# Side-chain preferences at a nanobody interface with a Brachyspira protein

## The sequences and the site

The target was a nucleotidyltransferase substrate binding protein from Brachyspira: MALNVETLEKSIKALEKSINVYYSYKEDENKDLIDTISLGVIHNFKIAYENSWKLMARWLDENISADTSHKTTKKGLLKLAGEYFLIDDVNMWIEFYNARDNILHIYSGTLFHEVLEYALKFPIYAEYFFKNLNEIGYSIK

The starting binder was a nanobody of 115 residues: EVQLVESGGGLVQAGESLRLSCAASGSQEDFYAMGWYRQPPGKQREGVAAIANSDSTNYAESVKGRFAISKANAKNTVYLQMNSLRPEDTAVYYCKVFDERDIYWGQGTQVTVSS

Modelled complex:
């Protein structure tokens, strides 16, 4: 099944909506409610990040060589995306990668709040990547 | 609203240097990233250099070692130092910045490198 830029756009909007809900309730005294909302933000972050990654990998495979994403590490692909100006802040994208990788461990120590902080920042970077794809006229069907 | 003013373009000989400047005004917030793109004659616009708020920099392979991007602290100004210019560096150079609201482009400045 082919990923397209519309799928990425929808996942960014879903993340933004969950962040809006989070900020509406973050001062609520009901900690279980806030934790549940926060897990929703983290889930939507994971989806938006994965969709961003897939488009990034596909673009590089189509524009450099067909096995580019297969032959590079996760962080190596982000550095390459920066070289081709799909993203401007490679170090921040590496931090998003680390945050996404830590989602399975959010109940181990202090990682929950760290992952949430990155999830709250992510829409701006994902929107920039999405706009870059549109400016170059790229469409994956 | 955000306004970008590019300067420093011109006509130079191969091997010479130019320094481009882009000053952003009208923003009440810091930019997440600032950069330079170029459009050579008859070709598509391509990325040249970018600098993020984290000070991370990225360069096109064709300009690595010759061009340097920098920014002025708290001035919302980005610079591109272009050394060892070649005729293939001839292009209209555009400043690009983004913040939480949008992406902004400058009007462009012509750089012409004669052999």
């Amino acid at each position: 099944m082919a990923l397209n830029v519309e799928t990425l756009e929808k996942s960014i909007k879903a993340l933004e909506k969950s962040i809006n809900v989070y900020y509406s309730y973050k001062e609520d005294e009901n900690k279980d409610l806030i934790d549940t909302i926060s897990l929703g933000v983290i889930h939507n972050f994971k989806i938006a990040y994965e969709n961003s990654w897939k488009l990034m990998a596909r673009w590089l495979d189509e524009n450099i060589s067909a096995d580019t994403s297969h032959k590079t590490t996760k962080k190596g692909l982000l550095k390459l995306a920066g070289e081709y100006f799909l993203i401007d802040d490679v170090n921040m994208w590496i931090e998003f990668y680390n945050a996404r990788d830590n989602i399975l461990h959010i109940y181990s120590g202090t990682l929950f709040h760290e992952v949430l902080e990155y999830a709250l920042k992510f829409p701006i970077y994902a929107e920039y990547f999405f706009k870059n794809l549109n400016e170059i006229g790229y469409s994956i069907k | 609203e955000v306004q970008l003013v590019e300067s420093g373009g011109g006509l130079v000989q191969a091997g010479e240097s130019l320094r481009l400047s882009c000053a952003a005004s009208g923003s009440q917030e810091d930019f997440y990233a600032m950069g330079w793109y170029r459009q050579p004659p008859g070709k598509q616009r391509e990325g040249v250099a970018a600098i993020a708020n984290s000070d991370s920099t990225n360069y096109a392979e064709s300009v690595k070692g010759r061009f340097a991007i920098s920014k002025a602290n708290a001035k919302n100004t980005v610079y591109l130092q272009m050394n060892s210019l070649r005729p293939e560096d001839t292009a209209v150079y555009y400043c690009k910045v983004f913040d939480e609201r949008d992406i902004y482009w400058g009007q462009g400045t012509q750089v012409t490198v004669s052999s």

All structures and binding outcomes described here came from computation, not experiment. Numbering runs sequentially along each chain rather than by an antibody scheme, and residues belong to the binder unless assigned to the target.

The site combined a target loop, carrying F85, D88 and D89, with a helical face running from target I124 to E135. CDR2 lay against the loop, CDR3 lay against the helix, and CDR1 touched both. Each step made one or two replacements in the parent sequence, the best design up to that point.

## CDR1, CDR2 and position 103

The first step, S56->A + I103->V, moved predicted binding downward, and the parent sequence was kept. S56 had rested against target N91, and I103 against target Y128 and K131. The variant could not be placed reliably, so its contacts were unknown. Valine offers less nonpolar surface than isoleucine, but either replacement could have been responsible.

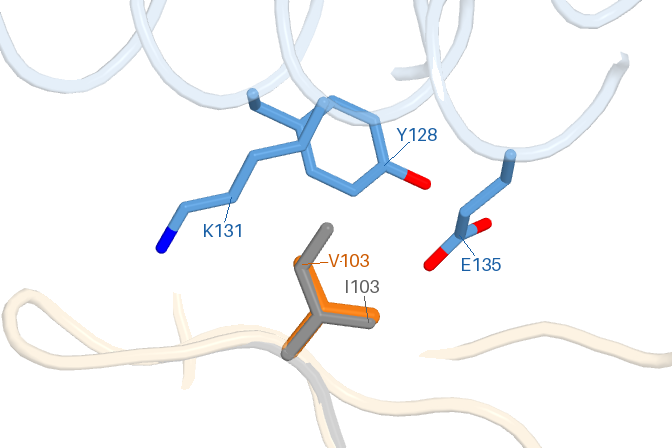
I103->V beside target Y128, K131 and E135, with the variant laid onto the earlier pose (old side chain gray, new one orange, target residues blue). Here and below, any dashes link polar atoms that lie close in one sampled model; the text follows the consensus of the predictions, so the two can differ.

In silico, A33->V raised the expected affinity greatly, and this variant became the parent sequence. In CDR1, A33 had packed against target D88, whereas valine reached target Y128 as well. Its extra methyl groups probably filled space between loop and helix. Among the accompanying shifts, Y32 gained contact with target Y125, and N58 moved a hydrogen bond from the backbone of target D88 to that of target G82.

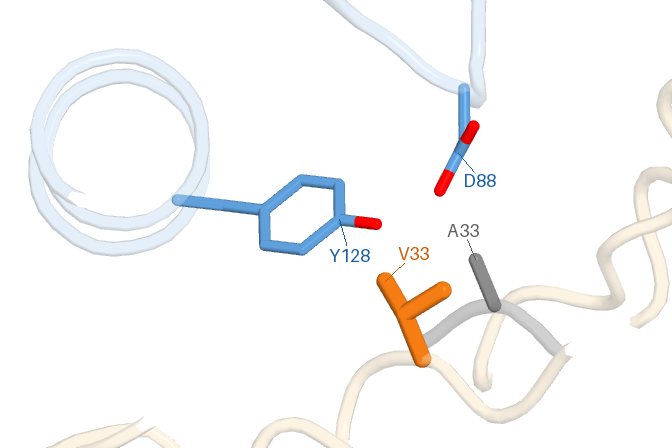
A33->V with target D88 and Y128.

For Y59->L + I103->Y, the model indicated severely impaired binding, and the pair was dropped. Y59 in CDR2 had only grazed target F85, while I103 in CDR3 lay among target Y128, K131, N132 and E135. No dependable pose emerged. Tyrosine may have been too bulky at 103, although its effect could not be separated from the change at 59.

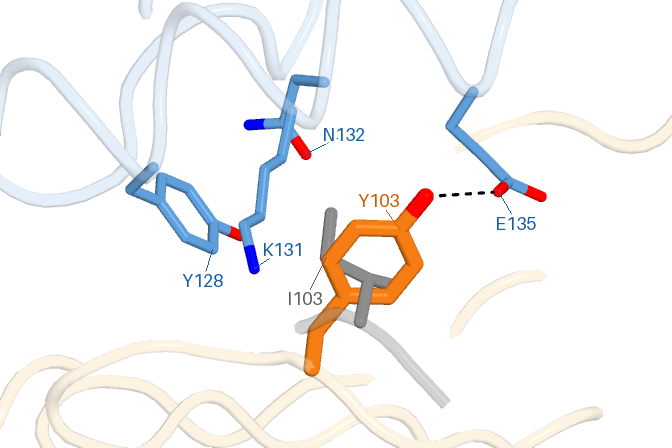
I103->Y among target Y128, K131, N132 and E135.

The computed verdict on S54->D + I103->G was strongly detrimental, so the parent sequence stood. S54 in CDR2 had hydrogen-bonded to target D89, which an aspartate might repel, and glycine removed the side chain that had packed along the target helix. Both explanations were plausible, but the variant's placement was too uncertain to confirm either.

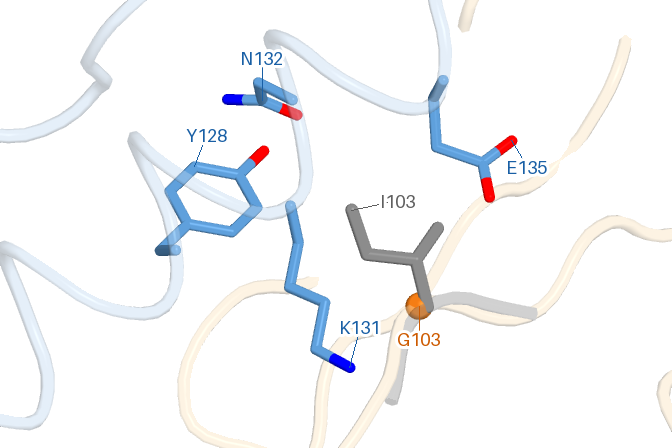
I103->G laid onto the earlier pose, with target Y128, K131, N132 and E135.

With S56->T + N58->H, both in CDR2, predicted binding went down, and neither was retained. Position 56 remained marginal to the interface. N58 had hydrogen-bonded to target D88 and to the backbone of target G82 while lying against target F85. Histidine preserved the contacts with target D88 and F85 but lacked the backbone bond, a possible source of the decline.

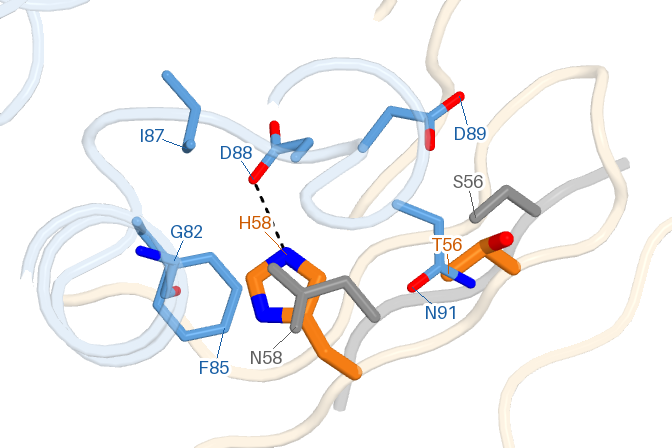
S56->T + N58->H near target G82, F85, D88 and D89.

## Positions 98 and 32 on the helical face

F98->R was predicted to lower affinity sharply and was discarded. In CDR3, F98 had lain against target E127 and Y128. The variant adopted a different pose, in which arginine formed a salt bridge with target E83. This suggested that the ring helped to anchor the original arrangement, and that a new charge pair was a poor substitute.

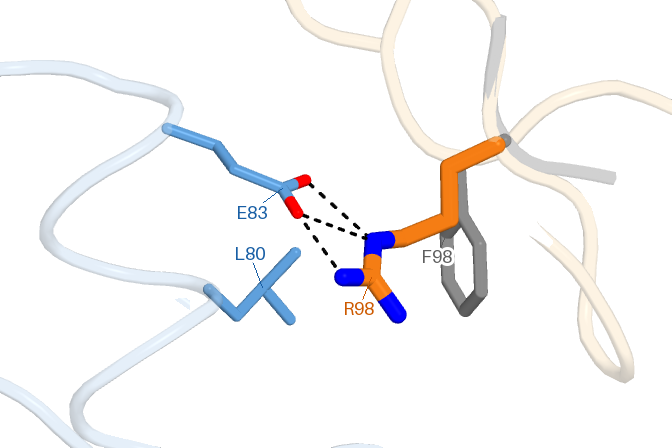
F98->R with target L80 and E83, the old binder laid onto the new pose.

Modelling of F98->W + R101->S returned impaired binding, leaving the parent sequence in place. Tryptophan kept contact with target Y128 but exchanged target E127 for I124 and Y125. The backbone of R101 had hydrogen-bonded to target K131, which serine scarcely reached. V33 also lost target Y128, and S54 its bond to target D89, perhaps because the larger ring displaced the binder.

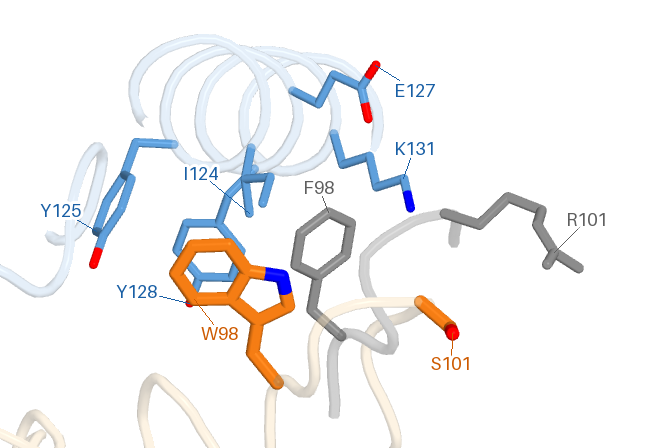
F98->W + R101->S with target I124, Y125, E127, Y128 and K131.

Y32->L + F98->W was judged detrimental to predicted binding and was set aside. Y32 had covered target I124, Y125 and Y128, whereas leucine merely brushed target I124. Tryptophan met all three, but the contacts of V33 with target Y128 and S54 with target D89 disappeared again. Their recurring loss pointed to the shared tryptophan, although it was never tested alone.

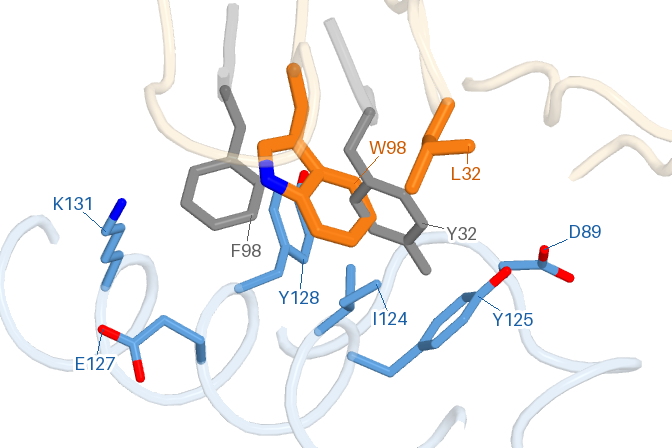
Y32->L + F98->W with target I124, Y125, E127 and Y128.

Y32->F shifted predicted binding upward and joined V33 in the parent sequence. Phenylalanine stayed against target I124 and Y125 but no longer packed against target Y128, and A50 lost contact with target D88. These losses did not explain the gain. One possibility was that the tyrosine hydroxyl had been costly to shield from water in this largely nonpolar spot.

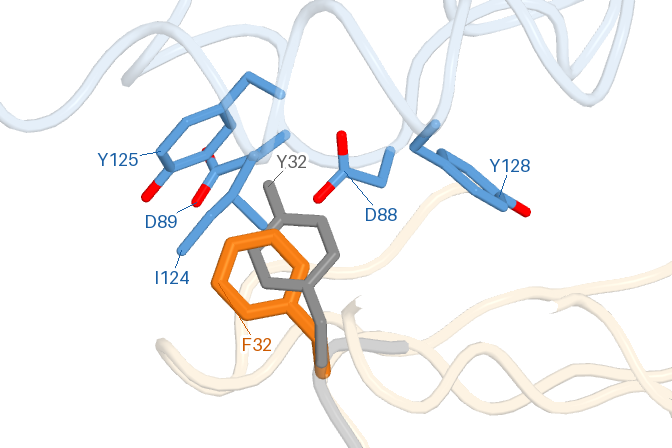
Y32->F with target D88, D89, I124, Y125 and Y128.

## The CDR2 rim and the nonpolar centre

In silico, Y59->E lowered the expected affinity and was not carried forward. Tyrosine and glutamate alike made only glancing contact with target F85, so the contacts offered no explanation. An added negative charge near an acidic part of the target, or poorer support for CDR2, might have contributed.

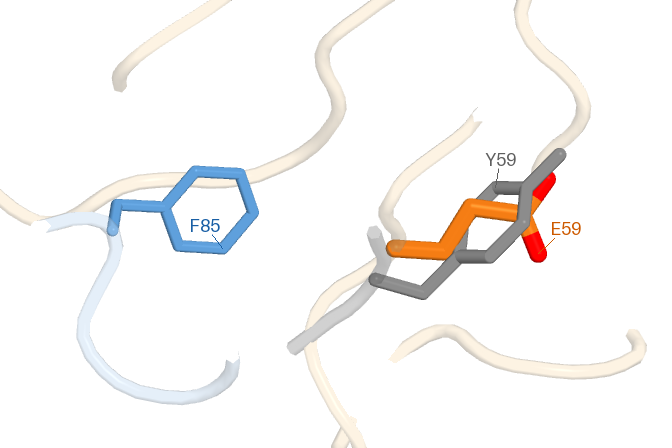
Y59->E beside target F85.

The model's output for V33->I + F98->H was greatly impaired binding, and the parent sequence remained. V33 had spanned target D88 and Y128, and F98 had met target E127 and Y128. The variant had no trustworthy pose. Isoleucine may have crowded the space that valine filled, or the smaller, more polar histidine ring may have packed less well.

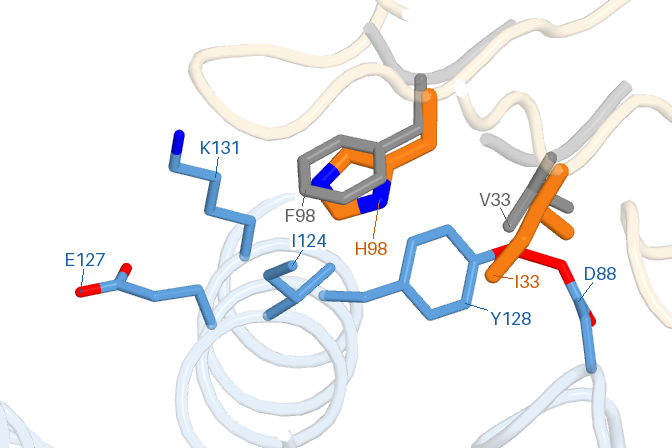
V33->I + F98->H with target D88, I124, E127 and Y128.

S56->D proved essentially inconsequential for computed binding, and serine was kept. Serine had only skimmed target D89, while aspartate packed against it and brought two negative charges close together. The added contact may have offset the repulsion, or this peripheral position may simply have mattered little.

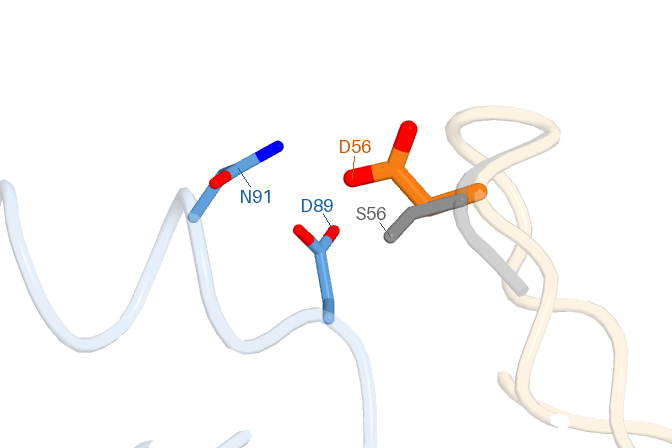
S56->D beside target D89 and N91.

After F32->L, predicted binding fell steeply, and phenylalanine stayed in the parent sequence. Packing against target I124 and Y125 gave way to a faint touch on target I124. New contacts of A50 with target D88 and F98 with target I124 did not compensate. Since leucine is also hydrophobic, the position appeared to need the reach and flat face of an aromatic ring.

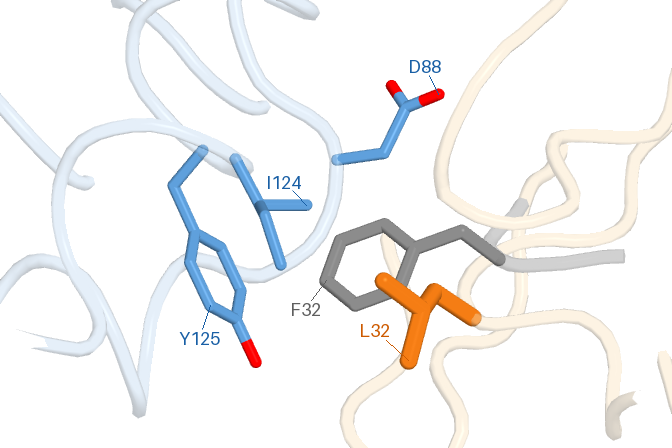
F32->L with target D88, I124 and Y125.

## The acidic loop and the CDR3 flank

F31->Y + A52->N was predicted to raise affinity, and both replacements entered the parent sequence. Position 31 in CDR1 made no consistent target contact before or after. In CDR2, alanine had hardly reached target D88 and D89, whereas asparagine hydrogen-bonded to both, and S54 gave up its bond to target D89. A neutral amide can donate hydrogen bonds to acidic residues without repulsion, making N52 the likelier contributor, though no variant isolated it.

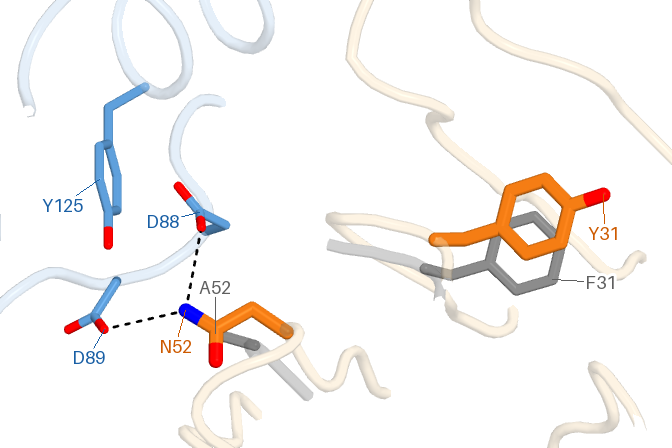
F31->Y + A52->N with target D88, D89 and Y125.

For S54->D + I103->F, modelled binding was impaired, and the pair was rejected. S54 no longer had a stable partner, and aspartate placed a like charge near target D89. Phenylalanine retained the contacts of I103 with target Y128, K131 and N132 but lost target E135. K96 formed a salt bridge with that glutamate and left target Y128. Either the repulsion or this rearrangement could have been responsible.

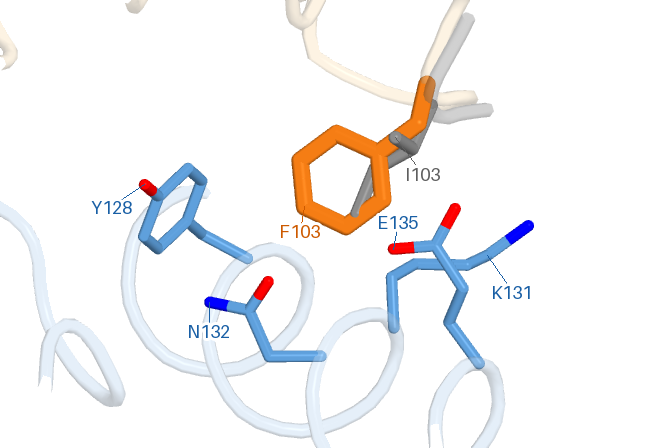
I103->F among target Y128, K131, N132 and E135.

## The interface as a whole

The best design carried F31->Y + Y32->F + A33->V + A52->N. Its interface was modelled with confidence, and its predicted binding was far better than that of the starting nanobody.

Its sequence was: EVQLVESGGGLVQAGESLRLSCAASGSQEDYFVMGWYRQPPGKQREGVAAINNSDSTNYAESVKGRFAISKANAKNTVYLQMNSLRPEDTAVYYCKVFDERDIYWGQGTQVTVSS

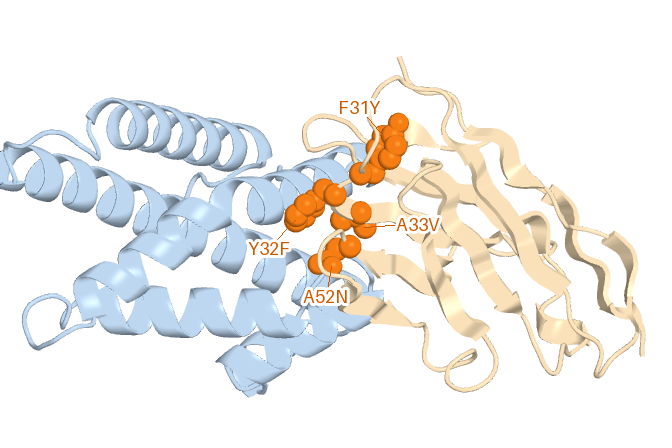
The final complex, with the target pale blue, the binder pale orange and the side chains that differ from the start as orange spheres.

The predictions favored a closely fitted nonpolar centre on the target helix: phenylalanine at 32 against target I124 and Y125, valine at 33 bridging target D88 and Y128, and F98 and I103 around target Y128. Polar contacts bordered this centre, with K96 bonding to target N132, D102 and the R101 backbone to target K131, and W105 to target E135. Of these bordering positions, only 101 was varied.

Along the acidic loop, the predictions favored neutral hydrogen-bonding side chains, with N52 engaging target D88 and D89 and N58 reaching the backbone of target G82. Y37, A50 and N58 covered target F85, and tyrosine was preferred at 59 despite its slight contact.

The clearest choices to avoid were leucine at 32, arginine at 98 and glutamate at 59, each of which lowered predicted binding on its own. Paired replacements argued more tentatively against other rings at 98, smaller or aromatic residues at 103, isoleucine at 33, histidine at 58 and aspartate at 54. Aspartate was tolerated at 56 but brought no predicted benefit.